# Shaping a minibinder's interface with a Leptospira protein

The starting design was a helical, 77-residue minibinder set against a mostly helical face of its target, ABC-three component system middle component 6 from Leptospira meyeri.

Target sequence: MIMPSKVIKPKDSLVNIGHSIIQILITESRSIDELLEILQNGSLSIDLEKLYLTLNFLFQIDLIEIEDETQKIILKQPQI

Starting sequence: SNPFEAIFESKSDDEIIDFGKKSLDNLKGGKLKGLEKRLSKKYKSKEYAIAAKLENAIESGDPEAVREALKDQLYMD

Backbone model:
Amino acid sequence: MIMPSKVIKPKDSLVNIGHSIIQILITESRSIDELLEILQNGSLSIDLEKLYLTLNFLFQIDLIEIEDETQKIILKQPQI
Amino acid sequence: SNPFEAIFESKSDDEIIDFGKKSLDNLKGGKLKGLEKRLSKKYKSKEYAIAAKLENAIESGDPEAVREALKDQLYMD
């Protein structure tokens, strides 16, 4: 089976979005709306649905949490 | 390999099953449920499918099925 490689957009996958979120959060915690704006400015084709899927996955693997007072997303125990 | 696959590959068979159970609890508990109200019903159907596949894999006791279910979540469009 041959897939047209030019039609596949790996930069839109949850893996690429997750990597970009982690890079953003390394520098500073961000609200969900701030993350969406930053990612959209970075040329990622992302909507709220894809951001939610990605954040939920990062929660599942215990890499992020939400700070209750600020509603900002925080990277847990960064190694950098 | 990408950093998210490395997380799964670094876990032993017992560890990946425990990780899958925690991940399922997070999916069902939903720390982002307030945001979920802003999402379409199509997304909610995808979330149910993810949870169902992961739950079935855990119940089978097959570590490779759990790894596959978690990887499918990573590459969902």

Every structure and binding effect described here was predicted by computation, not measured. Target residues are always identified as such; all others are the binder's.

At one end, Phe4 lay in a hydrophobic patch that included the target's Val15, Phe57 and Ile61, supported by Ile7, Phe8, Phe19 and Leu74. In the middle, Ser23 and Gln73 met target Gln60. At the other end, Leu32, Leu35, Leu39 and Tyr43 surrounded target Tyr52, and Arg38 formed a salt bridge with target Asp33. Each variant was built from and compared with the reference, the best design up to that point.

## Around the target's Gln60 and Leu48

The first variant combined N2R, F19D and K31R, and predicted binding was weaker. No reliable placement emerged, so the new contacts were unknown. Phe19 had rested on target Ile61, and putting a carboxylate beside that nonpolar side chain was a plausible cost.

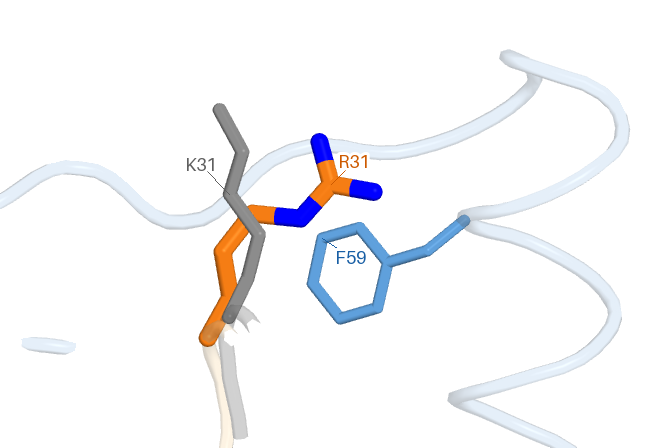
K31R beside target Phe59, with the old side chain gray, the new one orange and the target blue. Only one of the repeated predictions is pictured each time, with dashes for its possible hydrogen bonds; the text goes by what most predictions agree on, which may be fewer bonds.

With N2S, R38N and Q73H, predicted binding stayed about the same, and the reference was retained. His73 preserved the hydrogen bond to target Gln60, while Asn38 lost the salt bridge. Either that bridge was dispensable or new hydrogen bonds to the target's Glu49 and Asn56 compensated.

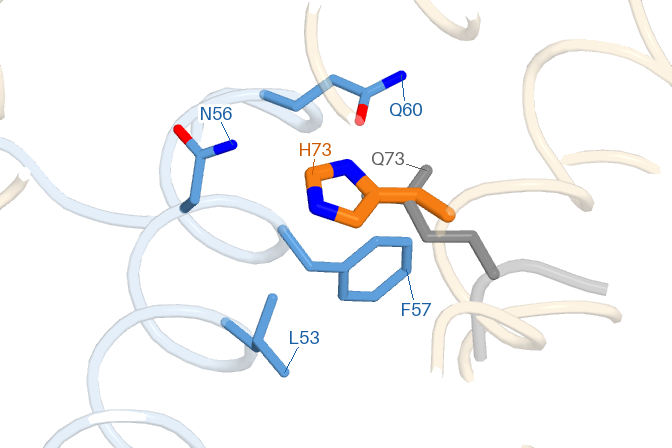
Q73H with the target's Leu53, Asn56, Phe57 and Gln60.

K22R, L35I and D77Q together strengthened predicted binding and were carried forward. Ile35 kept against the target's Ile32 and Tyr52 but left its Leu48; Arg22 had no steady partner, and Gln77 only grazed the target. The benefit may have been indirect, since Asn26 gained a hydrogen bond to the backbone of target Gln60 and Glu36 settled against target Tyr52.

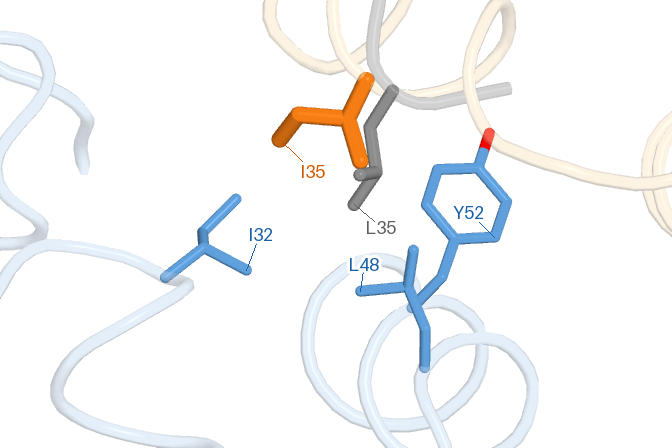
L35I among the target's Ile32, Leu48 and Tyr52.

Predicted binding weakened with F19I, L54Y and L70I. Ile19 no longer reached target Ile61, Tyr54 remained marginal, and Ile70 lost the faint contacts of the leucine. Hydrogen bonds from Ser23 and Asn26 to the target backbone also disappeared, suggesting that the binder's second helix sat less snugly.

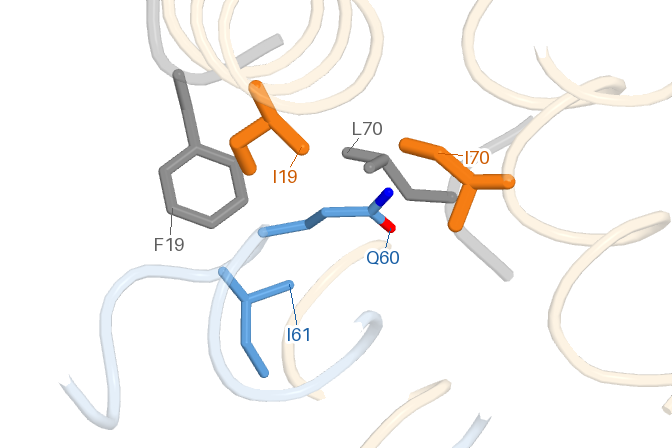
F19I and L70I near the target's Gln60 and Ile61.

A variant carrying F19I, S23F, L39I and L74I was predicted to bind far more weakly and could not be placed with confidence. All four original residues had touched the target. Isoleucine branches closer to the backbone than leucine, and phenylalanine is much bigger than serine, so the fit may have suffered in several places.

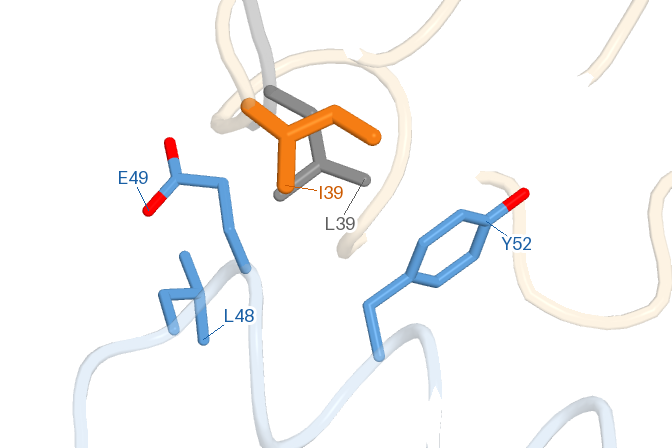
L39I with the target's Leu48, Glu49 and Tyr52.

## The target's Tyr52 and its acidic neighbours

P3D, E36I and R38K gave weaker predicted binding. Ile36 still leaned on target Tyr52 but could not hydrogen-bond to it as Glu36 had. Lys38 kept the salt bridge to target Asp33 while losing arginine's contact with target Leu48: conserving a charge did not conserve everything the side chain did.

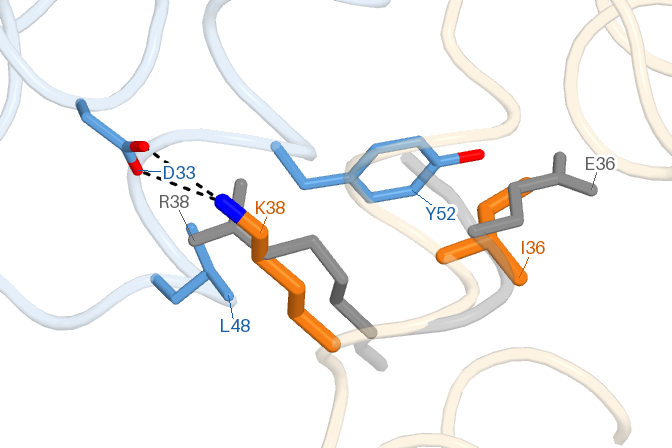
R38K and E36I with the target's Asp33, Leu48 and Tyr52.

After N2L, R38W and S40D, predicted binding was much weaker, with no dependable model of the complex. Tryptophan could not form a salt bridge, and Asp40 added negative charge near target Glu49. Because an earlier variant had tolerated losing the bridge, bulk or repulsion seemed the likelier explanation.

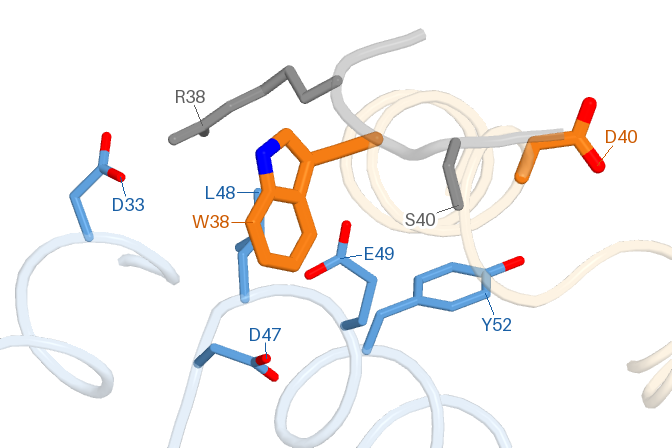
R38W and S40D, laid onto the earlier design's pose, near the target's Asp33, Asp47, Leu48 and Glu49.

The combination of S23A, Y43Q and E47A made predicted binding stronger and became the reference. Ala23 stayed against target Gln60 without serine's hydrogen bond, and Ala47 replaced a hydrogen bond to target Tyr52 with nonpolar contact. Gln43 kept target Glu49 but released target Leu53, while Ile35 reached target Leu48. Smaller side chains may have eased the fit, and alanine generally stabilizes helices.

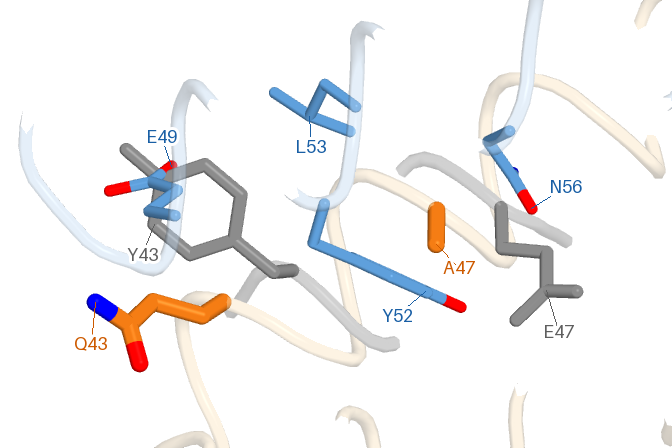
E47A and Y43Q with the target's Glu49, Tyr52, Leu53 and Asn56.

A23S, E36F and Q43Y left predicted binding far weaker. Two of these undid the preceding changes, and both Phe36 and Tyr43 now pressed on target Tyr52, without the hydrogen bond from Glu36. The binder shifted, altering even Phe4's contacts at the other end. Crowding around the target tyrosine was one possible cause.

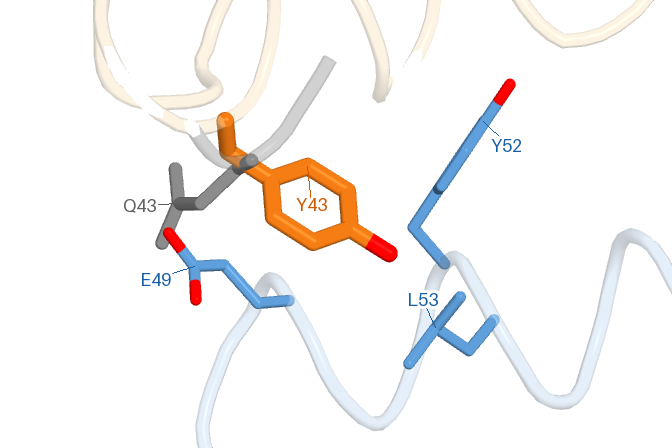
Q43Y beside the target's Glu49, Tyr52 and Leu53.

## The hydrophobic patches

For F8Y, L54K and Y75V, modelled binding was much weaker. Tyr8 stayed on target Phe57, and Val75 touched target Lys11 where tyrosine had touched target Lys9. Lys54 gained a hydrogen bond to target Gln60, but Asn26 lost its bonds to the target backbone there. That exchange, or a hydroxyl in nonpolar surroundings, may have been costly.

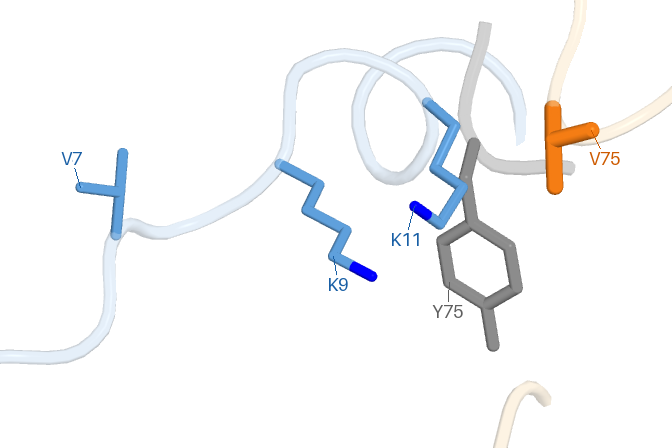
Y75V near the target's Val7, Lys9 and Lys11.

F8L, F19L and L32F left predicted binding essentially unchanged and were not kept. Phe32 retained leucine's partners and added the target's Phe59 and Ile73, while Leu8 touched the target's Phe57 and Ile61. Leu19, however, only skimmed the surface, and Asn26 traded its bonds to the target backbone for one to target Asn56. Gains and losses may have cancelled.

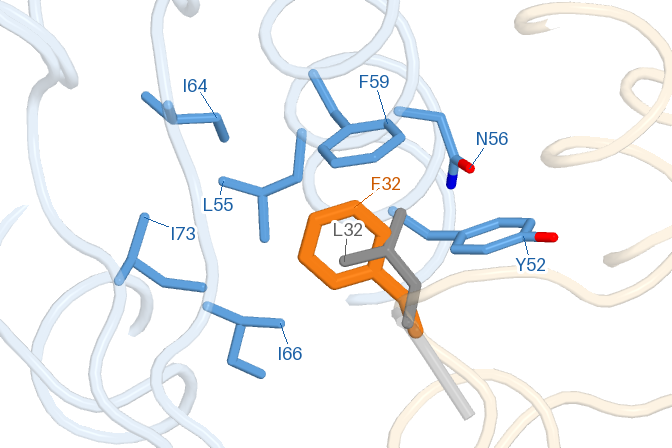
L32F among the target's Tyr52, Leu55, Asn56, Phe59, Ile66 and Ile73.

The variant with F4L, E36L and K46V had weaker predicted binding. Leu4 remained in the hydrophobic patch but fell short of the target's Phe57 and Leu63, and Leu36 could not hydrogen-bond to target Tyr52. Position 46 stayed peripheral. New hydrogen bonds to the backbone of target Val15 apparently did not make up the difference.

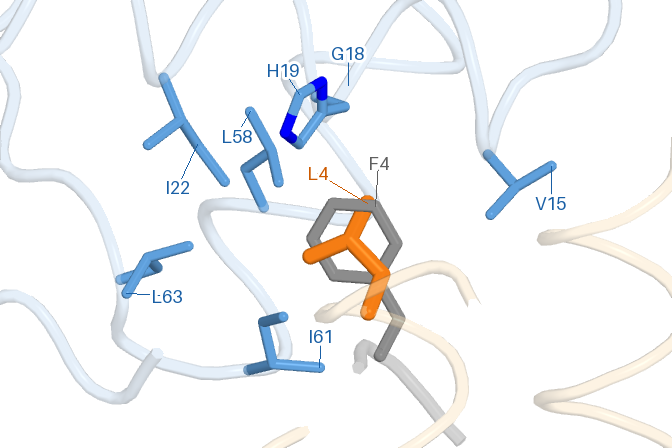
F4L with the target's Val15, Gly18, Ile22, Leu58 and Leu63.

## The target's Asn56 to Gln60 and the binder's tail

D25E, N26T, Y48D and Q77D produced stronger predicted binding, and this variant became the reference. Of the new residues, only Thr26 steadily touched the target. It gave up asparagine's hydrogen bonds, lay against the target's Phe59 and Gln60, and bonded through its own backbone to target Asn56. Threonine's methyl group may have suited that partly nonpolar surface, although Phe4, Ile7 and Phe19 also changed contacts and no substitution was tested alone.

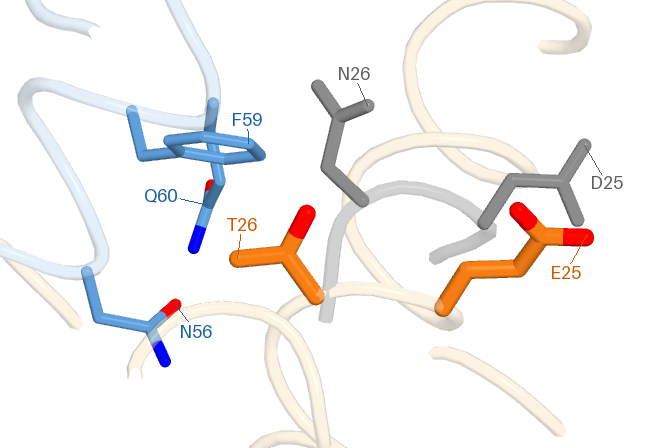
N26T and D25E near the target's Asn56, Phe59 and Gln60, with the old binder laid onto the new pose.

With E36Y, E68Q and D77Q, predicted binding became far weaker. The substituted sites explained little: Tyr36 still touched target Tyr52, Gln68 had no steady partner, and Gln77 merely brushed target Pro10. Elsewhere, Thr26 lost its hold on the target's Asn56 and Gln60. D77Q had also appeared in an earlier improvement, so it was not consistently harmful.

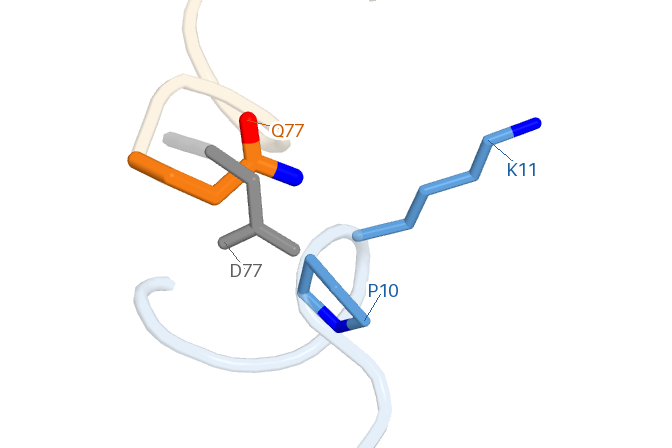
D77Q near the target's Pro10 and Lys11.

I17L, T26N and E36Y weakened predicted binding. Leu17 made no steady target contact, and Tyr36 again lay on target Tyr52. Asn26 bonded to the backbone of target Phe59 in place of threonine's link to target Asn56, and several contacts that had arrived with Thr26 vanished. This was consistent with a preference for threonine, though E36Y could equally have contributed.

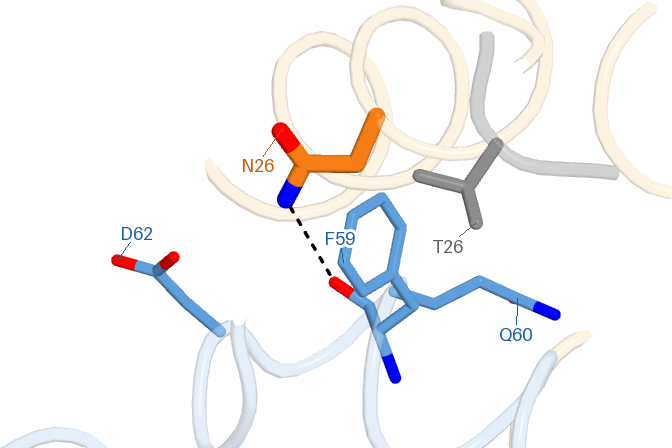
T26N beside the target's Phe59, Gln60 and Asp62, with the old binder laid onto the new pose.

K31F, L32Y, K33P and L70S resulted in much weaker predicted binding. The binder adopted a different pose, with Phe31 on the target's Phe57 and Leu58 and the Ser70 backbone bonded to the target's Asn56 and Gln60. Tyr32 kept none of leucine's partners. Since phenylalanine had fitted there, ring size alone was an unlikely cause; the added hydroxyl or proline's backbone constraint may have mattered.

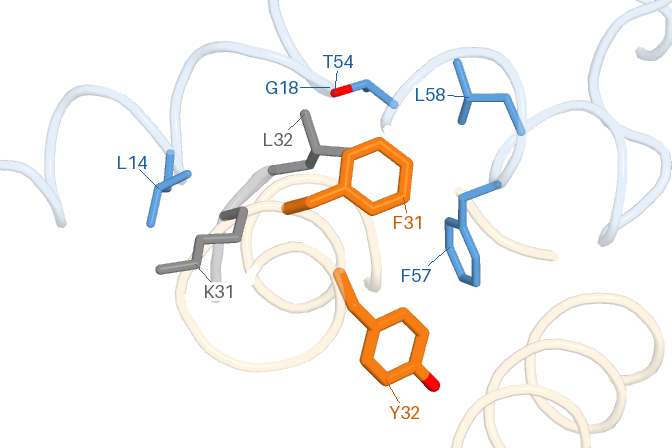
L32Y and K31F with the target's Leu14, Phe57 and Leu58, the old binder laid onto the new pose.

## The whole interface

The best design was the reference established by D25E, N26T, Y48D and Q77D, and its predicted binding was far stronger than the starting design's, with a confidently modelled interface. In all, it carried K22R, S23A, D25E, N26T, L35I, Y43Q, E47A and Y48D, with position 77 back at aspartate.

Final sequence: SNPFEAIFESKSDDEIIDFGKRALETLKGGKLKGIEKRLSKKQKSKADAIAAKLENAIESGDPEAVREALKDQLYMD

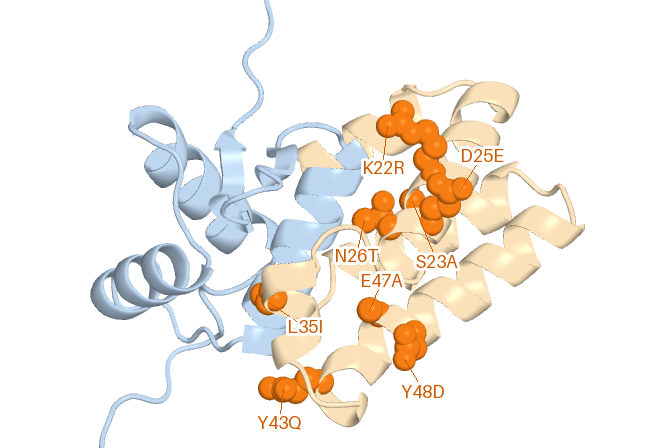
The final complex, with the target pale blue, the binder pale orange and side chains that differ from the start as orange spheres.

The predictions favored a binder with two hydrophobic anchors. Phe4, Ile7, Phe8, Phe19 and Leu74 covered the patch around the target's Phe57 and Ile61, while Leu32, Ile35 and Leu39 gathered around target Tyr52. Between them, the preferred design used compact residues, Ala23, Thr26 and Ala47, and a hydrogen bond from Gln73 to target Gln60. At the acidic edge it placed Gln43 against target Glu49, and Arg38 supplied both charge and packing.

The predictions disfavored variants with aspartate or isoleucine at 19, leucine at 4, tyrosine and proline at 32 and 33, or added bulk and negative charge at 38 and 40. Every variant that replaced Glu36 with a hydrophobic or aromatic residue was also predicted to bind more weakly. Because the substitutions always came in groups, these preferences were better supported as combinations than as rules for single positions.